The target is the sulfur carrier subunit of molybdopterin synthase, a small protein that supplies sulfur for making the molybdenum cofactor.

Target sequence: MDDLGSDIKAVKIKLLFFGSLAESMGEREIEVVLSKGTTISQLLDRFQLSDIVNNGVKVAINGEIIQNHGEIIADSSEVAFLPPFSGG

The binder is a nanobody, starting from this sequence: EVQLVESGGGLVQPGGSLTLSCAASGFSIEYFNMAWYRQAPGKKRELVAGIDNRGSTKYMDSVKGRFTISRDNAKNSVYLQMNSLRAEDTAVYYCARLLGTDTYGISNVTSWGQGTLVTVSS

Predicted starting complex, target first:
């Protein structure tokens, strides 16, 4: 569809926020559009999420925790941000 | 539950000043780019000013030098100081929350406020 202003060179992904992070973001999930070839590291920088990951939030893609942030994010991926379990 | 509530609109004479406020609730603005858009009757909504989470600002050309956007993360609020107002500034002004740093395009807006009317008329 034309609502992206672009075409086949973009991917659409879902950001998932858990625990206290979901409360701070105000959403449990947000859909975003990325250029094809965007890495996890670039996603974190572009959406200003690097600091929360540096402070102990883990990144999982499609349910698997990912430590190599140079990995390219595929279309329709679910990128989850998992804070440490804490009773608040 | 995410809410953006604008205030400060009103009727003002050309050359006058107004300060718009946007109070956010249900989320922390610190993770988001924030912006003011405006829409005059019969026209499309357009970016007025944006401010990223690091405090870097962007302005549409016609308001540069007259308008100043600011944020106060501790008060969970965004402001637009509008000076030297002109008739063409008449519009409904909307506060917007955006995720991302690349652009202030409307497609990146994740939440809108209800709007506050600014009328600039003699």
């Amino acid at each position: 569809m034309d609502d992206l202003g672009s075409d086949i060179k973009a991917v659409k992904i879902k950001l998932l926020f858990f625990g206290s992070l979901a409360e701070s973001m105000g959403e449990r999930e947000i859909e975003v559009v990325l250029s094809k070839g965007t890495t996890i590291s670039q996603l974190l920088d572009r959406f200003q999420l690097s600091d929360i990951v540096n402070n102990g939030v883990k990144v999982a893609i499609n349910g698997e925790i990912i430590q190599n942030h140079g990995e390219i994010i595929a279309d329709s991926s679910e990128v989850a941000f998992l804070p440490p379990f804490s009773g608040g | 539950e995410v809410q953006l509530v604008e205030s400060g609109g009103g009727l003002v004479q050309p050359g006058g000043s107004l300060t718009l406020s946007c109070a956010a609730s249900g989320f922390s603005i610190e993770y988001f780019n924030m912006a003011w858009y405006r829409q005059a009757p019969g026209k499309k909504r357009e970016l007025v000013a944006g401010i990223d989470n690091r405090g870097s600002t962007k302005y549409m050309d016609s308001v540069k030098g007259r308008f100043t956007i600011s944020r106060d993360n501790a008060k969970n609020s965004v402001y637009l100081q509008m000076n030297s107002l002109r008739a063409e500034d008449t519009a409904v002004y909307y506060c917007a929350r955006l995720l991302g740093t690349d652009t202030y395009g409307i497609s990146n807006v994740t939440s809108w406020g209800q709007g506050t009317l600014v009328t600039v008329s003699s």

Numbering runs sequentially along each chain rather than by an antibody scheme. The site on the target spans two stretches. One comprises helical L21 and E23 to M25, loop residues G26 and E27, and strand residues I30 to V33. The other comprises helical D45 to F47 and L49, with Q48 in a loop. All structures and binding outcomes here come from computational prediction, not measurement.

## Mutant 1: G26P/R97E

The G26P/R97E variant is predicted to lose much of the affinity of the starting design, our first lead. In the lead, CDR3 residue R97 hydrogen-bonds to the backbone of target M25 and forms a salt bridge with target E27, while the binder's G26 in CDR1 only grazes the surface. The mutant has no reliable pose. Glutamate would plausibly repel target E27, though proline may also distort CDR1.

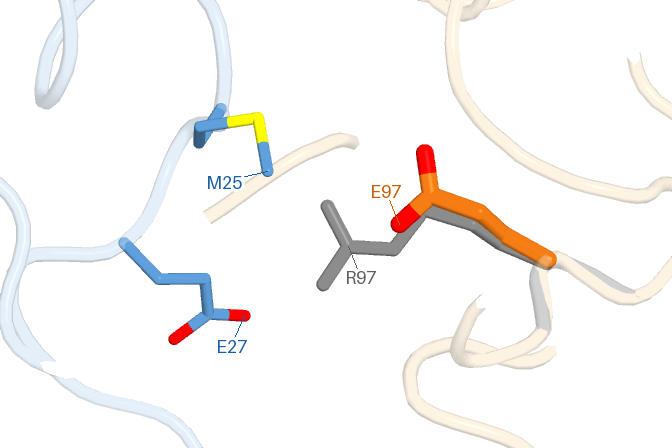
R97E is laid onto the earlier design's pose, with the old side chain in gray, the new one in orange, and target M25 and E27 in blue. These views use one predicted model apiece and draw its polar contacts as dashes; the text counts only contacts that most of the models share.

## Mutant 2: D52F/R97G

In the D52F/R97G variant, predicted recognition of the target is far poorer than in the current lead. D52 in CDR2 has only a glancing contact with target Q48 to lose, whereas glycine removes the entire side chain that bonds to target M25 and E27. That makes R97G the likelier cause, but without a dependable model or separate swaps we cannot be sure.

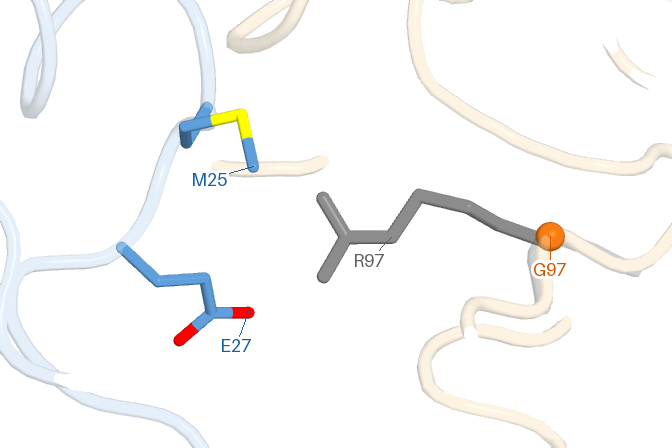
R97G is overlaid on the earlier pose beside target M25 and E27.

## Mutant 3: F32W

What F32W produces is essentially unaltered predicted binding. In CDR1, F32 rests against target M25. Tryptophan keeps that contact, reaches target E27 and I30, and adds a hydrogen bond to the M25 backbone, something its indole NH allows. Binder R97 also gains packing against target E27. These extra contacts bring no clear benefit here, so the lead stays.

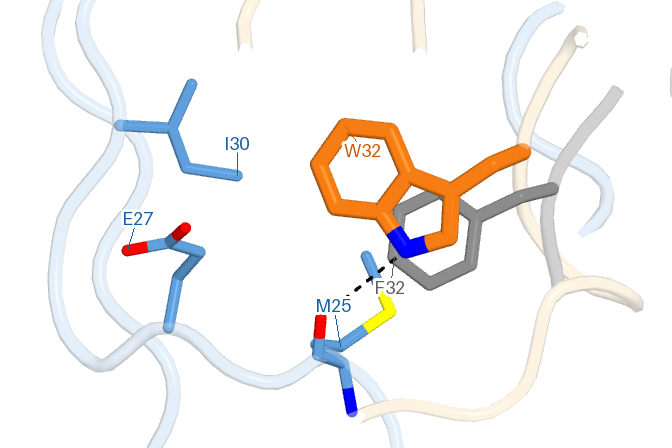
F32W is shown with target M25, E27 and I30.

## Mutant 4: S28D/N33T

S28D/N33T is predicted to be neutral for binding. S28 in CDR1 pairs with target S24 through a backbone-to-backbone hydrogen bond, which aspartate preserves while adding another hydrogen bond and some packing. Threonine at binder position 33 bonds to target Q48, as asparagine does. The cost of stripping water from aspartate may offset its new contacts, and neither swap is kept.

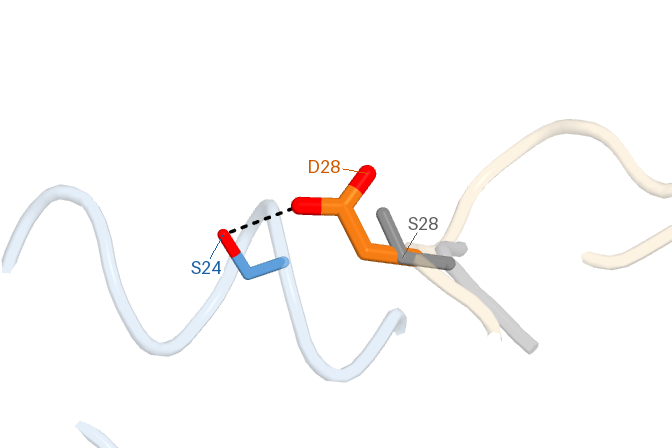
S28D appears next to target S24.

## Mutant 5: F32V/G100R

The F32V/G100R variant loses a great deal of modelled affinity, and its placement on the target is uncertain. Valine is probably too short to cover target M25 as phenylalanine does. In CDR3, G100 skims target R46, F47 and Q48, so an arginine there could crowd the site and repel R46. Either swap could be responsible.

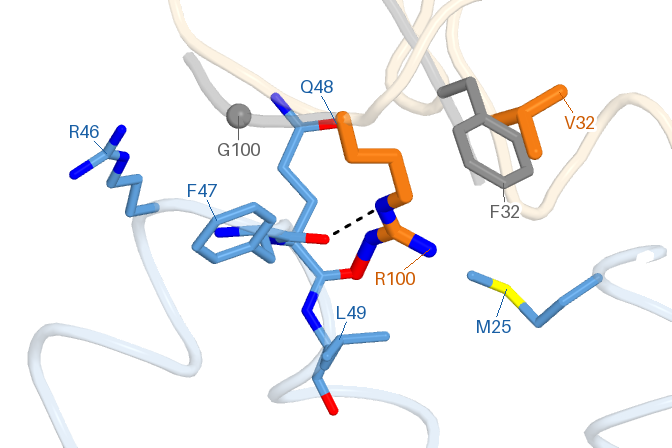
G100R and F32V are shown with target M25 and R46 to L49.

## Mutant 6: R54K

In the R54K variant, computed recognition is about equal to that of the current lead. The CDR2 arginine lightly brushes target D45, and lysine brushes both D45 and Q48. The positive charge is conserved and neither side chain forms a firm interaction, which fits the result. The lead is unchanged.

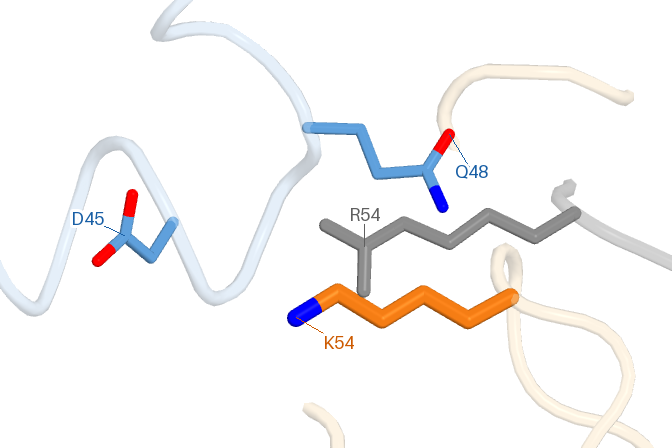
R54K is drawn beside target D45 and Q48.

## Mutant 7: S28Q/L99M

S28Q/L99M leaves predicted binding much as it is, and is not adopted. Glutamine retains the main-chain hydrogen bond to target S24, which needs no side-chain atoms. In CDR3, L99 lies against target I30 and F47, while methionine keeps only F47. A flexible hydrophobic side chain seems an adequate substitute on this nonpolar patch.

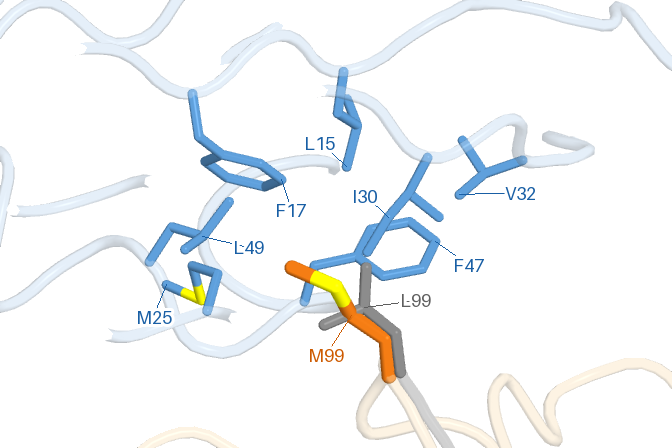
L99M is shown among target residues including M25, I30, V32 and F47.

## Mutant 8: R97N/G100H

R97N/G100H is computed to be highly unfavorable for binding, and no trustworthy complex emerges. Asparagine can donate hydrogen bonds, but it lacks arginine's charge for target E27 and probably its reach to the M25 backbone. Histidine also puts a ring where glycine passes close to target R46 to Q48, which may add to the damage.

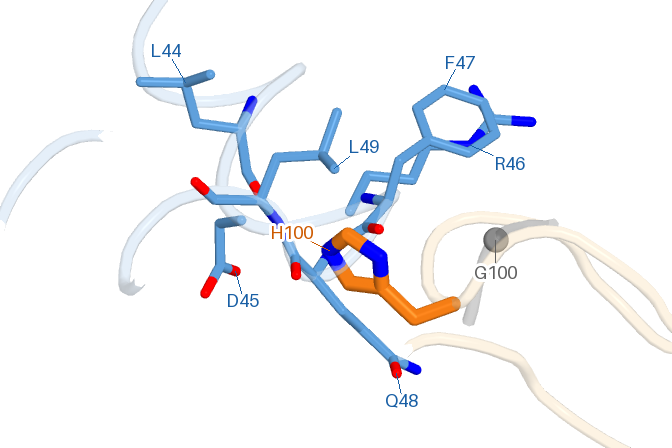
G100H is superimposed on the earlier pose near target L44 to L49.

## Mutant 9: Y31H

The Y31H variant is expected to keep its affinity. Tyrosine in CDR1 sits against target S24, M25 and I52, and histidine meets the same three. A smaller flat ring apparently does the job without the tyrosine hydroxyl. The lead retains Y31.

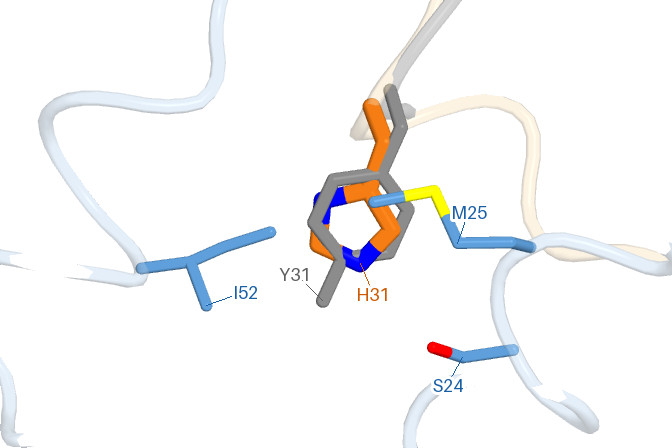
Y31H appears with target S24, M25 and I52.

## Mutant 10: S28M/F32M

In the S28M/F32M variant, modelled recognition is poorer than in the current lead. The pose is too uncertain to tell whether the backbone bond to target S24 or the packing on M25 survives. Since binder position 28 accepts aspartate and glutamine, suspicion falls on losing the aromatic ring at 32, although that swap is not tested alone.

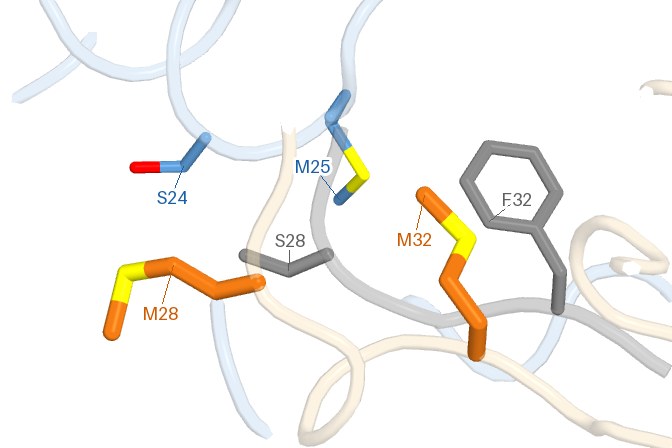
S28M and F32M are drawn with target S24 and M25.

## Mutant 11: F27W

What F27W produces is weaker predicted binding, with no well-defined pose. Binder F27 makes only marginal contact with target E23 to G26, so its contacts do not explain the loss. This residue often tucks into the nanobody to support CDR1, and a larger ring might disturb the loop's shape.

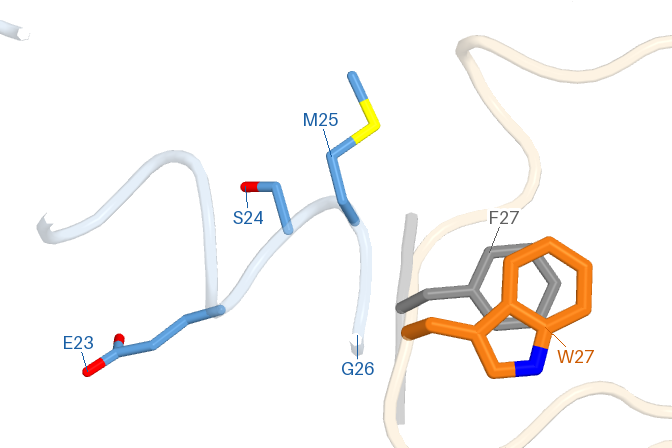
F27W is shown alongside target E23 to G26.

## Mutant 12: F27R/T101H

F27R/T101H is strongly unfavorable for predicted binding. In the lead, CDR3 residue T101 shares a backbone hydrogen bond with target R46 and leans on R46 and Q48. The mutant cannot be placed reliably. Histidine may fit poorly there, and arginine at binder position 27 may unsettle CDR1 by replacing a hydrophobic ring with a charge.

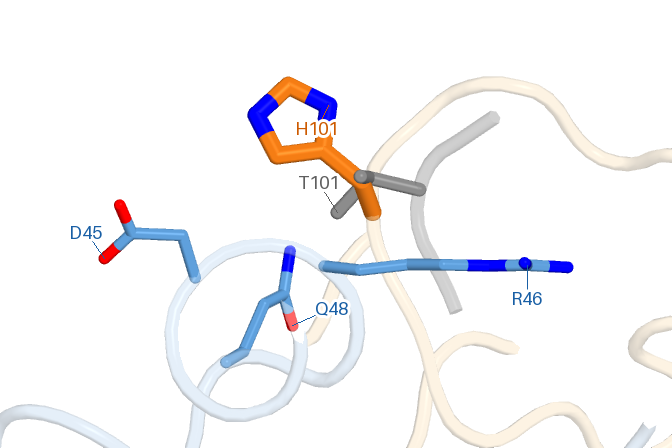
T101H appears beside target D45, R46 and Q48.

## Mutant 13: N33S

The N33S variant keeps about the same computed affinity and does not replace the lead. At the end of CDR1, serine hydrogen-bonds to target Q48 just as asparagine and threonine do. Any of these small polar side chains appears sufficient.

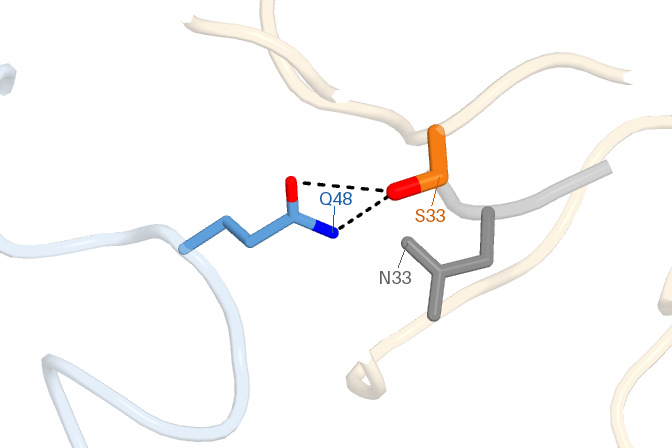
N33S is shown with target Q48.

## Mutant 14: E30F/R54K

In the E30F/R54K variant, predicted recognition is improved over the current lead. Binder E30 in CDR1 has no consistent contact, whereas F30 hydrogen-bonds through its backbone to target Q48. K54 turns a faint contact with target D45 into a salt bridge. In CDR3, L99 gains packing against target V32, and the G100 backbone bonds to target R46.

Because R54K alone is neutral, the gain seems to need E30F, by itself or together with lysine. Removing a negative charge near an acidic target may let the loops settle closer. Both swaps are carried forward in the new lead.

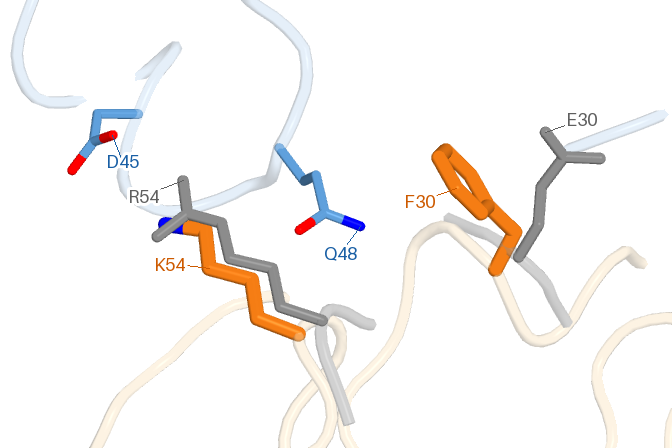
R54K and E30F are drawn with target D45 and Q48.

## Mutant 15: G26Y/N53D

G26Y/N53D produces weaker modelled binding than the new lead and is set aside. Tyrosine at binder position 26 stays as peripheral as glycine. In CDR2, aspartate still packs against target Q48, but bonds to it by the side chain where asparagine uses its backbone. The K54 salt bridge to target D45 disappears, as do the backbone bonds from binder F30 and G100. A new negative charge beside K54 could be the cause, though tyrosine is not excluded.

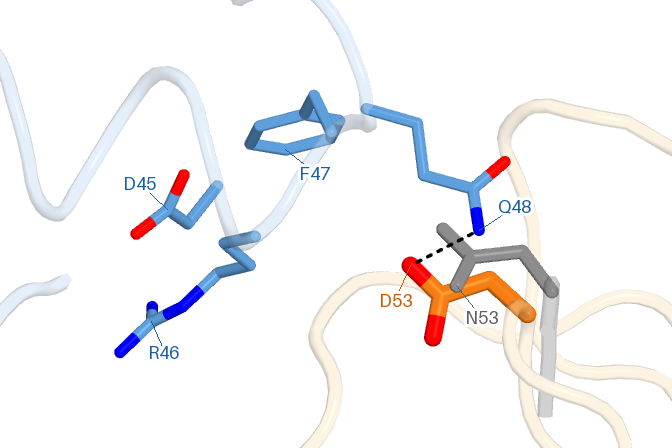
N53D is shown near target D45 to Q48.

## Mutant 16: F32W/T101Q

F32W/T101Q is predicted to be favorable for binding, and both swaps join the lead. Tryptophan again adds a hydrogen bond to the target M25 backbone and extends the packing to target E27 and I30. In the preceding lead T101 only grazes target R46, and glutamine grazes target R46 and V32. The G100 backbone bond to R46 is lost.

The contacts point toward tryptophan, yet F32W is neutral in the starting design. The gain may therefore depend on glutamine or on the E30F/R54K background.

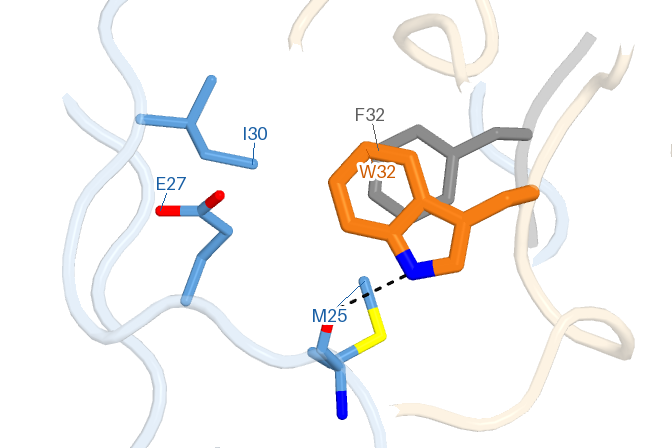
F32W appears against target M25, E27 and I30.

## Mutant 17: W32E/R97N

The W32E/R97N variant suffers a large loss of predicted affinity and has no credible pose. In the current lead, W32 and R97 both bond to the target M25 backbone and press against target E27. The swaps remove the ring and the positive charge together, and the new glutamate probably repels E27.

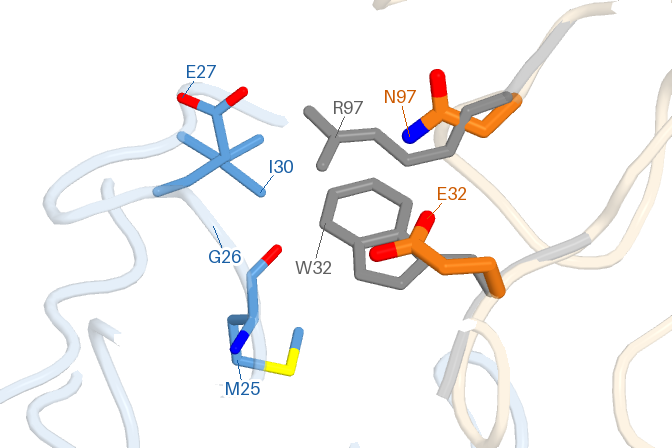
W32E and R97N are laid onto the earlier pose with target M25, G26, E27 and I30.

## Mutant 18: K54F/R97W

In the K54F/R97W variant, computed recognition is far poorer than in the current lead. K54 and R97 pair with target D45 and E27 respectively, and uncharged aromatic rings can form neither salt bridge. The new contacts cannot be read with confidence, but bulk appears to be no substitute for charge.

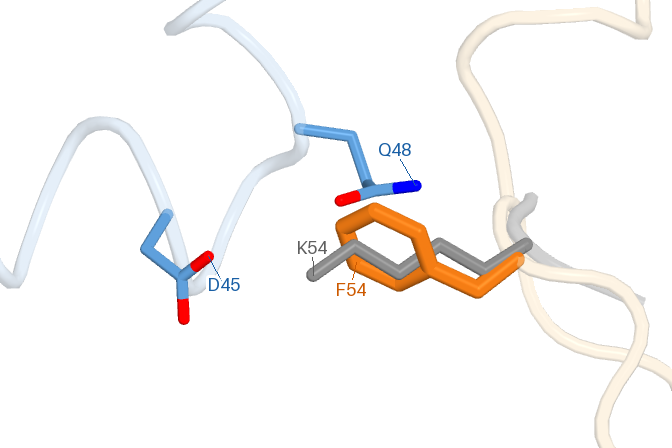
K54F is overlaid on the earlier pose near target D45 and Q48.

## Mutant 19: G100P

What G100P produces is much tighter predicted binding, and it becomes the lead. Glycine hardly reaches target R46 and F47, while the proline ring packs against both. Proline also restricts the backbone, which may lower the cost of ordering CDR3. Its compact ring may fit where arginine and histidine do not, although each of those comes paired with another suspect swap.

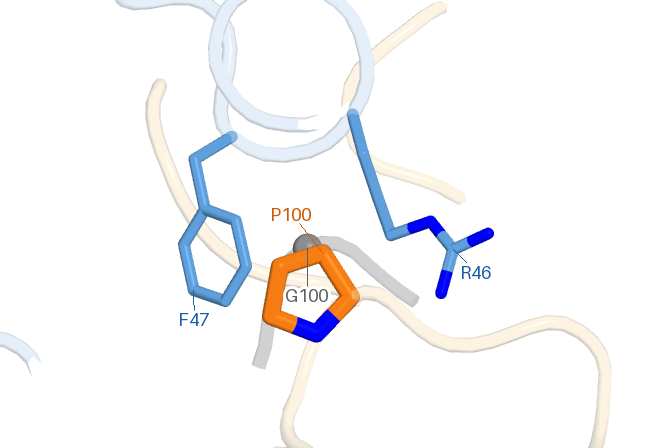
G100P is shown with target R46 and F47.

## What the target wants

The best design overall is E30F/F32W/R54K/G100P/T101Q, which has a confidently modelled interface and is predicted to bind far better than the start.

Final sequence: EVQLVESGGGLVQPGGSLTLSCAASGFSIFYWNMAWYRQAPGKKRELVAGIDNKGSTKYMDSVKGRFTISRDNAKNSVYLQMNSLRAEDTAVYYCARLLPQDTYGISNVTSWGQGTLVTVSS

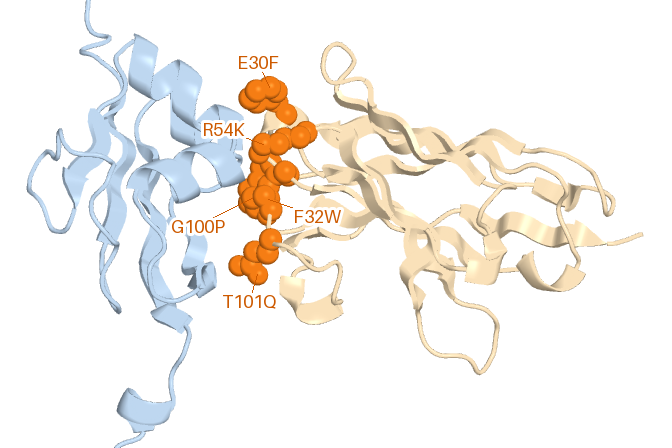
The whole final complex shows the target in pale blue and the binder in pale orange, with side chains that differ from the start as orange spheres.

Around target M25 and E27, the predictions favor arginine at binder position 97 and an aromatic ring at 32, with tryptophan offering both broad packing and a hydrogen bond. Every mutant lacking R97 fares far worse, although each carries a second swap. Nearby, binder position 31 accepts tyrosine or histidine, and position 28 works through its backbone with several polar side chains.

Along target D45 to Q48, they favor proline at binder position 100, the clearest gain from a single swap. They also favor F30 together with K54, which pairs with target D45, and a neutral N53 against target Q48. Binder Q101 bonds to the target V33 backbone in the final model, though its own contribution is not isolated. Small polar residues serve about equally at binder position 33.

The predictions argue against replacing binder F27 with tryptophan and, less directly, against a charge at 27, a nonaromatic residue at 32, large side chains at 100, and acidic residues facing target E27 or D45.